# Interface mutations in a minibinder against phosphoribosylglycinamide formyltransferase

The starting design was a helical minibinder of 78 residues, rich in charged side chains, with no well-defined position on its target, a phosphoribosylglycinamide formyltransferase from Bacillota. All structures and binding effects described here, however reasonable they look, were computed rather than measured.

Target sequence: MMKKSTSNSKKIAVLISGSGTNLQAIIDSCQNKIINGKISVVISNKENAYGLTRAKNASIKTLVCKDNDILLDTLIKEKIDLVVLAGYLKILPQKIIDEFEAKIINIHPSLIPSFCGMGFYGRKVHEKVYEKGVKFTGATTHFVTKDADDGPIIYQEIVKIDQEDTIDDIAKNVLEKEHEILIKSVKDFCDDLFYIKNNKVFVKNRSF

Starting binder: NEEEDEKEIDEIYQEMEKRSSKEQLEMIKKYIKKLDKEEAKEYKEKIKEATSREDILDLLYEVLMEYFKERREKREKQ

Co-folded model of the target and the binder:
């Protein structure tokens, strides 16, 4: 069994608005001790988000919360070290971003700066990718700053699009990469491997 | 009760998550038919806008939650 320090594990809050497939990937990785961290709370702005059911099935505290002051108070009271946005569709207010500077990770289903910003997330990204006919898409994790999808990039993974791929095929293939880089990002954050210089993320002890 | 309904919804969702988007849409349509007329009309419009697998699964969960809510309310009314 992997040695996991109970006193030094990072406390994670995961924010969702929907199905929570990325949340499930993090739950599994914490349970398998891949991530040296614990999900202390899953927070949704929507009552009808299946991700809340995923959290309950894993015996993780849940909260339905639309109020940003209550959200901030909760994150502080829970002593959260890392906030993960995993399909969270509300824009975080500056006061939360300031409180959790360099401690908020988002997953986005495109190769930022492509197919991001200006409005829609999740469900619309793959439609736009398909409509444009690009040959490569992918997923991006990044730290969150005041502008959506504009914070320092942590990891990216490429997905090649075959000419016969449907939107559903694209979404499935990207979701696999989303899980991979999100788990890696959370793991490496919990291992204190990141530092930021000139708005770029660097990884300690990285090999070639 | 509400807890038992949530477990039943979870079981349906988990099974349908393994299925194709076509099968998921058919399940949504089946449950829409069981809803009260006003709610059914709303979801019939939403189904036209569900184009990705994630959209379809989100919609499935919403329709299931509404159906079981209506079922509980009917049992309470007599």
């Amino acid at each position: 069994m992997m040695k996991k320090s109970t006193s030094n594990s990072k406390k994670i809050a995961v924010l969702i608005s929907g199905s929570g497939t990325n949340l499930q990937a993090i739950i599994d990785s914490c349970q398998n001790k891949i991530i040296n961290g614990k999900i202390s709370v899953v927070i949704s702005n929507k009552e009808n988000a299946y991700g809340l059911t995923r959290a309950k099935n894993a015996s993780i505290k849940t909260l339905v919360c639309k109020d940003n002051d209550i959200l901030l108070d909760t994150l502080i009271k829970e002593k959260i070290d890392l906030v993960v946005l995993a399909g969270y569709l509300k824009i975080l207010p500056q006061k939360i971003i300031d409180e959790f500077e360099a401690k908020i990770i988002n997953i986005h289903p495109s190769l930022i700066p492509s197919f991001c910003g200006m409005g829609f997330y999740g469900r619309k990204v793959h439609e736009k990718v398909y409509e444009k006919g690009v040959k490569f898409t992918g997923a991006t994790t990044h730290f969150v700053t005041k502008d959506a999808d504009d914070g320092p990039i942590i990891y990216q993974e490429i997905v090649k699009i075959d000419q016969e791929d449907t939107i559903d095929d694209i979404a499935k293939n990207v979701l696999e990469k989303e899980h991979e880089i999100l788990i890696k990002s959370v793991k490496d954050f919990c291992d204190d491997l990141f530092y930021i210089k000139n708005n770029k993320v660097f990884v300690k002890n990285r090999s070639f | 009760n509400e807890e038992e309904d949530e477990k039943e919804i979870d079981e349906i969702y988990q099974e349908m998550e393994k299925r194709s988007s076509k099968e998921q849409l058919e399940m949504i349509k089946k449950y829409i038919k069981k809803l009260d007329k006003e709610e059914a009309k709303e979801y019939k419009e939403k189904i036209k806008e569900a184009t990705s697998r994630e959209d379809i699964l989100d919609l499935l969960y919403e329709v299931l939650m509404e159906y079981f809510k209506e079922r509980r309310e009917k049992r309470e009314k007599q």

Each variant was made from, and compared with, the best design at that point, called the incumbent. Residues belong to the binder unless identified as the target's.

## Helix 2 and the loop before helix 4

S21R, in helix 2, was predicted to be harmless but brought no gain. With either serine or arginine here, the binder could not be placed reliably, so there were no contacts to compare. The starting design remained the incumbent.

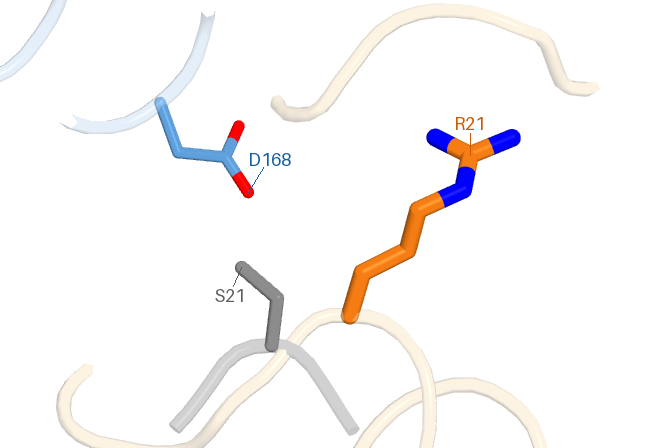
S21R is shown with target D168, with the old side chain in gray, the new one in orange and the target residue in blue. Dashes in these pictures mark polar contacts in a single prediction; some don't hold up in repeat predictions, and the text doesn't count them.

S52I, in the loop between helices 3 and 4, was predicted to be helpful. The binder now adopted a defined position, with I52 resting against target R123, I167 and A171. The latter two residues and the aliphatic stem of the arginine offered a nonpolar patch, which probably suited isoleucine better than a small, polar serine. The mutation was carried forward.

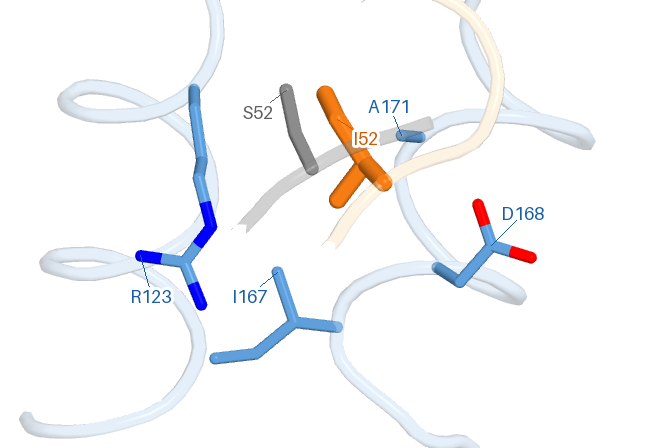
S52I is shown with target R123, I167, D168 and A171.

## Helix 1, the loop and its flanking helices

The variant E17W+T51K+E62N was predicted to bind far worse and was discarded. In the incumbent, E17 of helix 1 formed a salt bridge with target R54, while loop residue T51 grazed target R123 and E62 of helix 4 grazed target N48. The variant had no dependable placement. Losing the salt bridge and putting a lysine near an arginine were both plausible costs, but they could not be separated.

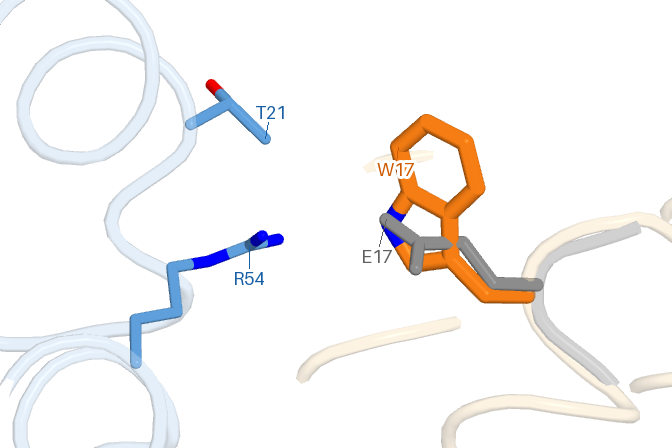
E17W is shown with target T21 and R54, with the variant overlaid on the incumbent's pose.

On its own, T51D was predicted to be very harmful and was not kept. The light contact of threonine with target R123 gave way to an uncertain binding mode. Although aspartate might have been expected to pair with that arginine, a charge beside the nonpolar patch may have been too costly to remove from water.

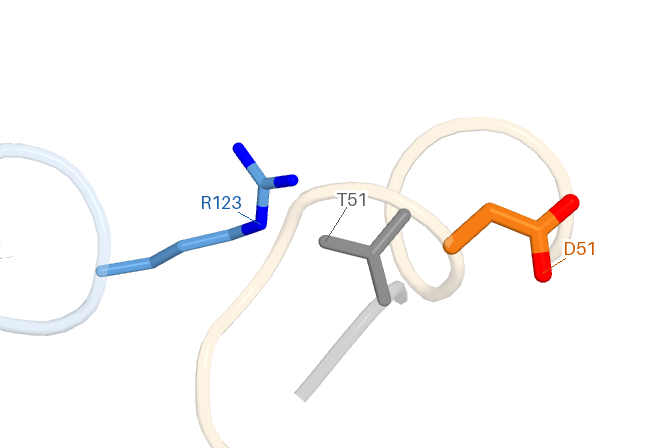
T51D is shown with target R123, with the variant overlaid on the incumbent's pose.

With E17D+T51S, the design was predicted to bind worse, and the incumbent stood. D17 kept the negative charge but lost the salt bridge to target R54, presumably because it was a methylene shorter. At position 51, the slight contact with target R123 was replaced by a hydrogen bond from serine to target E127, which apparently did not make up for what the pair gave away.

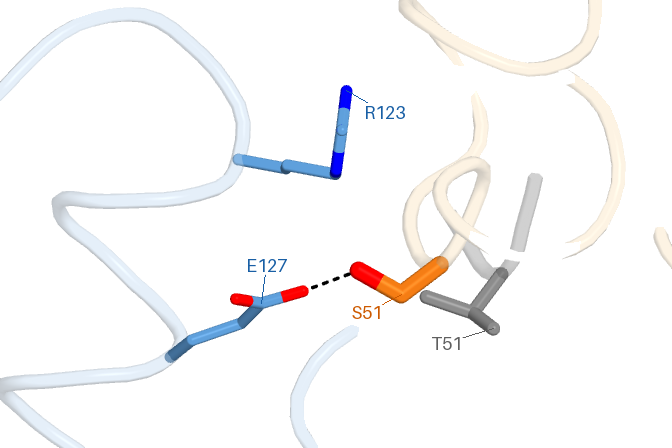
T51S is shown with target R123 and E127.

I52Y+E54H was predicted to be harmful and was dropped. I52 had lain against target R123, I167 and A171, and E54, early in helix 4, had brushed target S19 and T21. After mutation, the binder's position was unresolved. Tyrosine may have been too bulky for the patch, although the loss of the acid at position 54 could also have contributed.

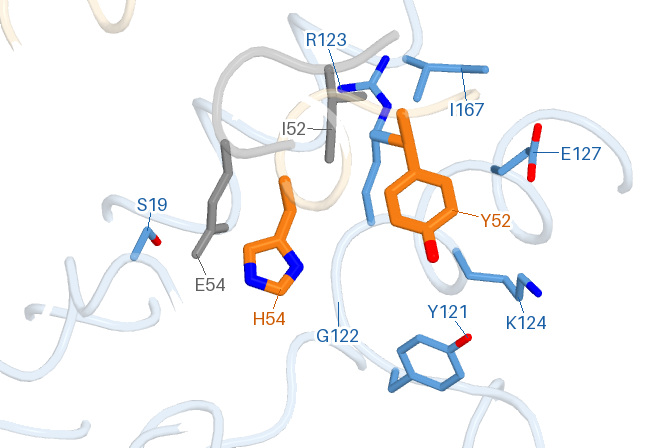
I52Y+E54H is shown with target residues including S19, Y121, R123, E127 and I167.

The helix 1 pair D10A+E17D was predicted to be very harmful and was rejected. D10 had hydrogen-bonded to target Y50 and N57 while lying against target Y50 and T53, and E17 had paired with target R54. Alanine has no side-chain group for such hydrogen bonds, and the variant found no reliable position. Weakening both polar attachments of one helix was a likely cause.

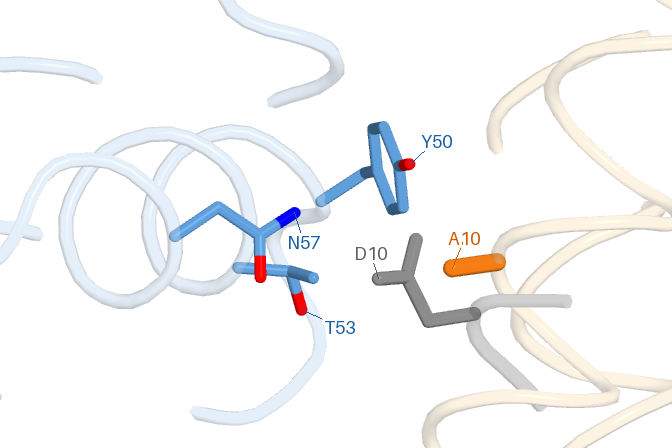
D10A is shown with target Y50, T53 and N57.

The variant M16I+T51V was predicted to bind better and became the incumbent. Position 16, in helix 1, made no persistent target contact as either residue. Whereas T51 had only skimmed target R123, V51 packed against target I167. Replacing the threonine hydroxyl with a methyl group plausibly extended the hydrophobic contact beside I52, though an indirect contribution from M16I could not be excluded.

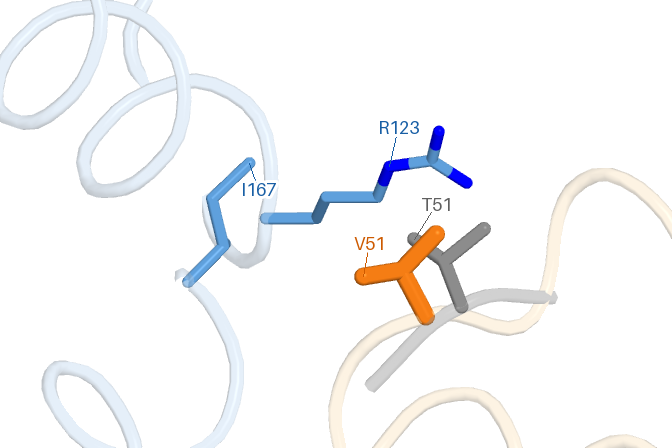
T51V is shown with target R123 and I167.

Q14I+E49F gave a design that was predicted to bind far worse, and neither mutation was retained. Q14, in helix 1, had lightly contacted target Y50 and N57, whereas I14 only grazed the tyrosine. E49, in helix 3, had made a backbone hydrogen bond with target R123, which dwindled to a marginal contact with F49. The aromatic ring may have shifted the local geometry, but these modest changes did not fully explain so large an effect.

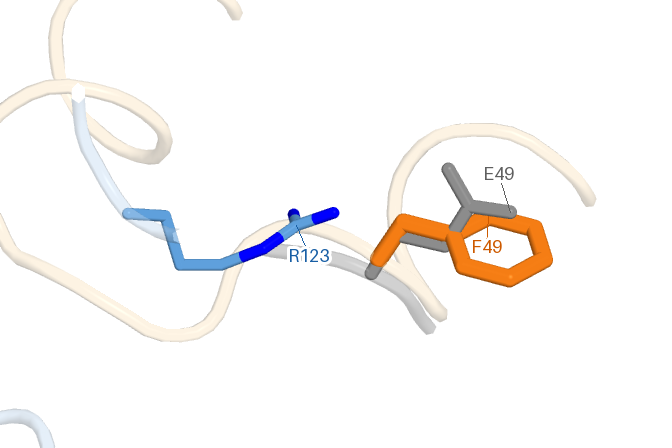
E49F is shown with target R123.

E49K+I52S was predicted to be very harmful and was set aside. The variant had no settled position, so neither the backbone hydrogen bond from position 49 to target R123 nor the packing of position 52 on target R123, I167 and A171 could be recognized. Serine restored the starting residue at position 52, making lost hydrophobic contact a likely explanation.

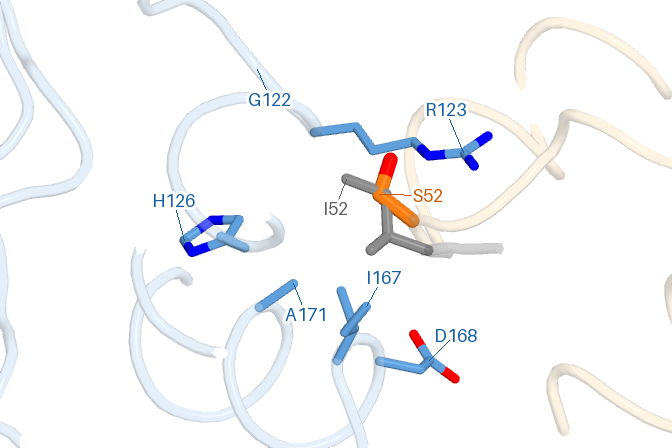
I52S is shown with target residues including R123, I167 and A171, with the variant overlaid on the incumbent's pose.

Together, K44R+E49K+I52V were predicted to be harmless, with no advantage that would displace the incumbent. Position 44, in helix 3, had no lasting target contact before or after. K49 gave up the backbone hydrogen bond to target R123 and just reached target E127, while V52 kept the partners of isoleucine, target R123, I167 and A171. The tolerance of E49K here suggested that I52S had been the main liability in the preceding variant, and that a smaller branched hydrophobic residue could serve.

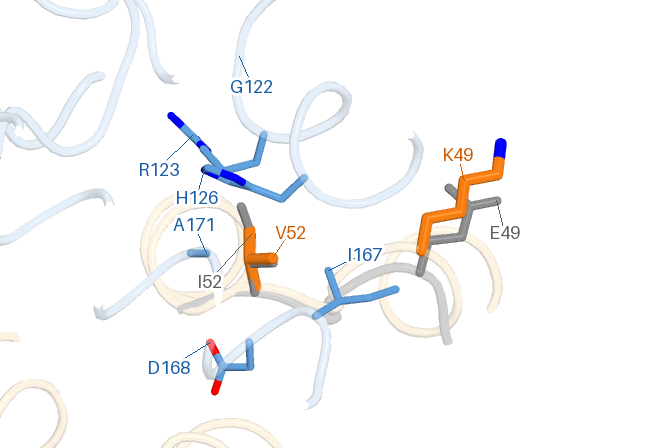
I52V and E49K are shown with target residues including R123, H126, I167 and A171.

## Helix 4, the loop and helix 2

D55S+Y61F, both in helix 4, was predicted to be very harmful and was not adopted. D55 had rested on target R123. Y61 had lain across target N48, A49 and Y50 and hydrogen-bonded to target T53. Although phenylalanine preserved the ring, the complex lost its defined arrangement, suggesting that the tyrosine hydroxyl, the acid beside the arginine, or both were important.

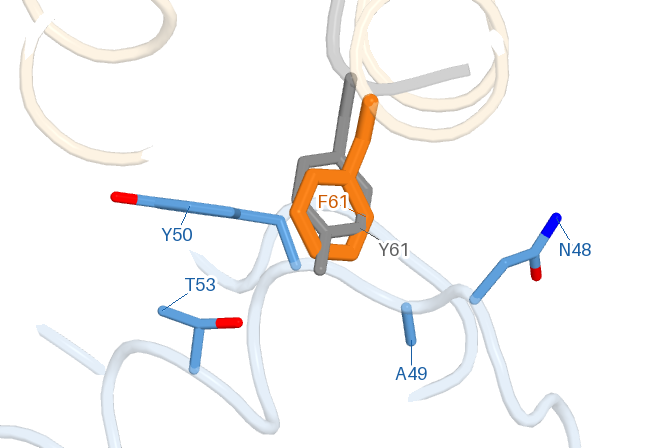
Y61F is shown with target N48, A49, Y50 and T53.

With the loop mutation V51I alone, the design was predicted to bind far worse, so valine stayed. V51 had packed against target I167, whereas the isoleucine variant could not be positioned with confidence. The mutation added only a methylene and kept the hydrophobic character, and the contacts offered no clear reason for so large a loss.

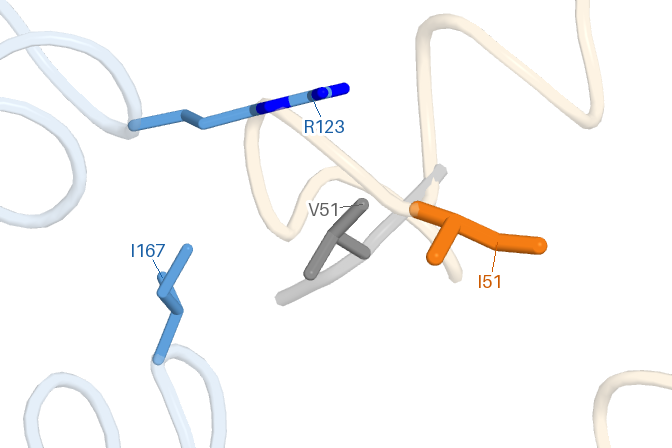
V51I is shown with target R123 and I167, with the variant overlaid on the incumbent's pose.

S21R+R53L was predicted to be helpful, and both mutations were carried forward. The hydrogen bond from S21 to target D168 became a salt bridge with added packing from R21. At the start of helix 4, position 53 traded a backbone hydrogen bond with target D168 for light contacts with target D168 and L175. L57 also came to rest on target S19. S21R had made no difference in the starting design, so the charge pairing may have needed an already anchored loop, or R53L may have supplied the benefit.

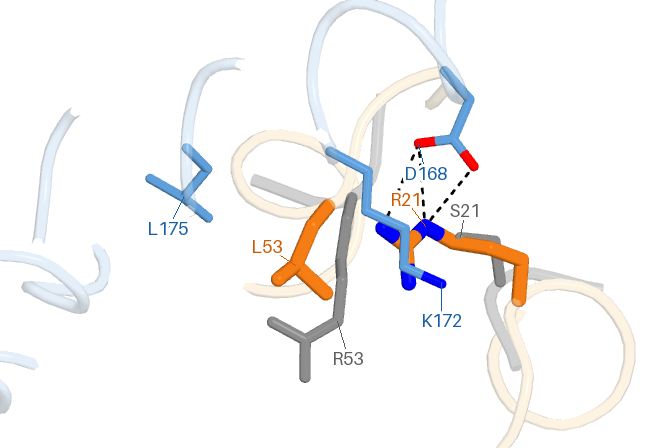
S21R+R53L is shown with target D168, K172 and L175.

The variant L25K+V51I+M65L was predicted to bind better and took over as the incumbent. Position 25, in helix 2, made no sustained target contact in either form. I51 kept the contact of valine with target I167 and added target R123. In helix 4, L65 packed against target N48, where methionine had had no steady partner. Because V51I alone had been predicted to be very harmful, its effect probably depended on context, either the accompanying mutations or the newly inherited S21R+R53L. No single mutation could be credited.

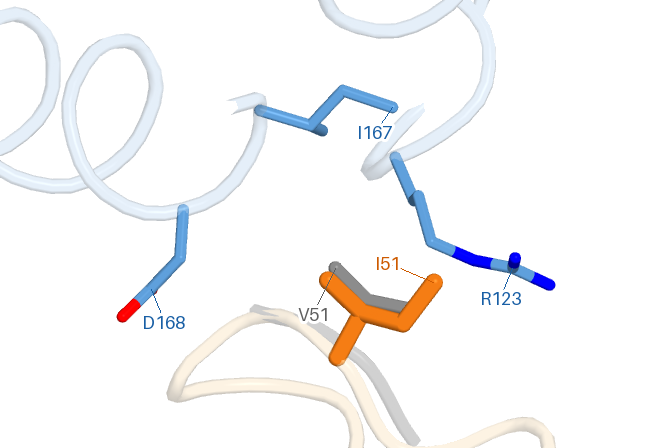
V51I is shown with target R123, I167 and D168.

## Helix 1 against target Y50

Y13L was predicted to be harmful, and tyrosine was retained. Leucine still packed against target Y50, as Y13 had, but nearby D10 lost its own packing on that residue. The larger aromatic side chain may have helped to hold this stretch of helix 1 in register against the target's ring.

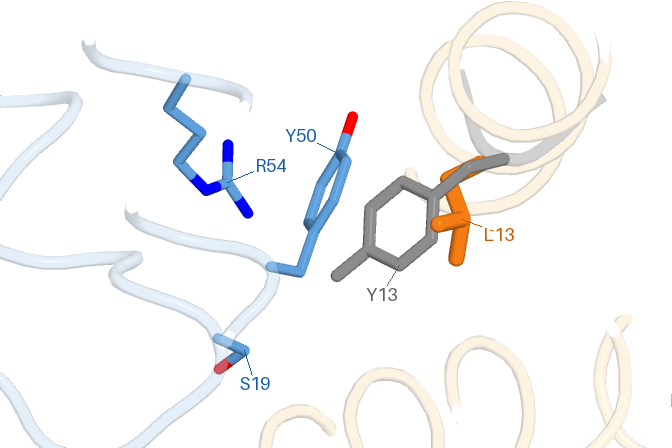
Y13L is shown with target S19, Y50 and R54.

## The interface as a whole

The best design carried M16I+S21R+L25K+T51I+S52I+R53L+M65L. It was predicted to bind far better than the starting design, and its interface was modelled with confidence.

Final binder: NEEEDEKEIDEIYQEIEKRSRKEQKEMIKKYIKKLDKEEAKEYKEKIKEAIILEDILDLLYEVLLEYFKERREKREKQ

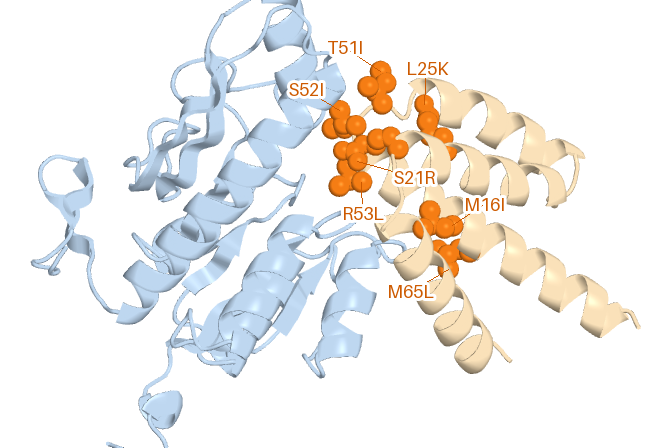
The final complex is shown with the target in pale blue, the binder in pale orange and the side chains that differ from the start as orange spheres.

The predictions favored a binder with branched hydrophobic residues at loop positions 51 and 52, covering target R123, I167 and A171. Isoleucine at 52 had the clearest support, and valine was tolerated there in combination. At 51, valine and isoleucine each appeared in improved designs, although isoleucine depended on its background.

Around this patch, the favored design matched charges, pairing E17 with target R54, R21 with target D168 and D55 with target R123. A second cluster gathered D10, Y13 and Y61 around target Y50, combining aromatic packing with hydrogen bonds to target Y50, T53 and N57. Along helix 4, E54 lay against target L175, L57 and D58 engaged target S19 through packing and a hydrogen bond to its backbone, and L65 met target N48.

The predictions argued against aspartate at 51, serine at 52 and leucine at 13. Less certainly, because the mutations came in combinations, they also disfavored lysine at 51, aromatic residues at 49 or 52, shortening or replacing E17, and stripping the hydrogen-bonding or charged groups from D10, D55 and Y61.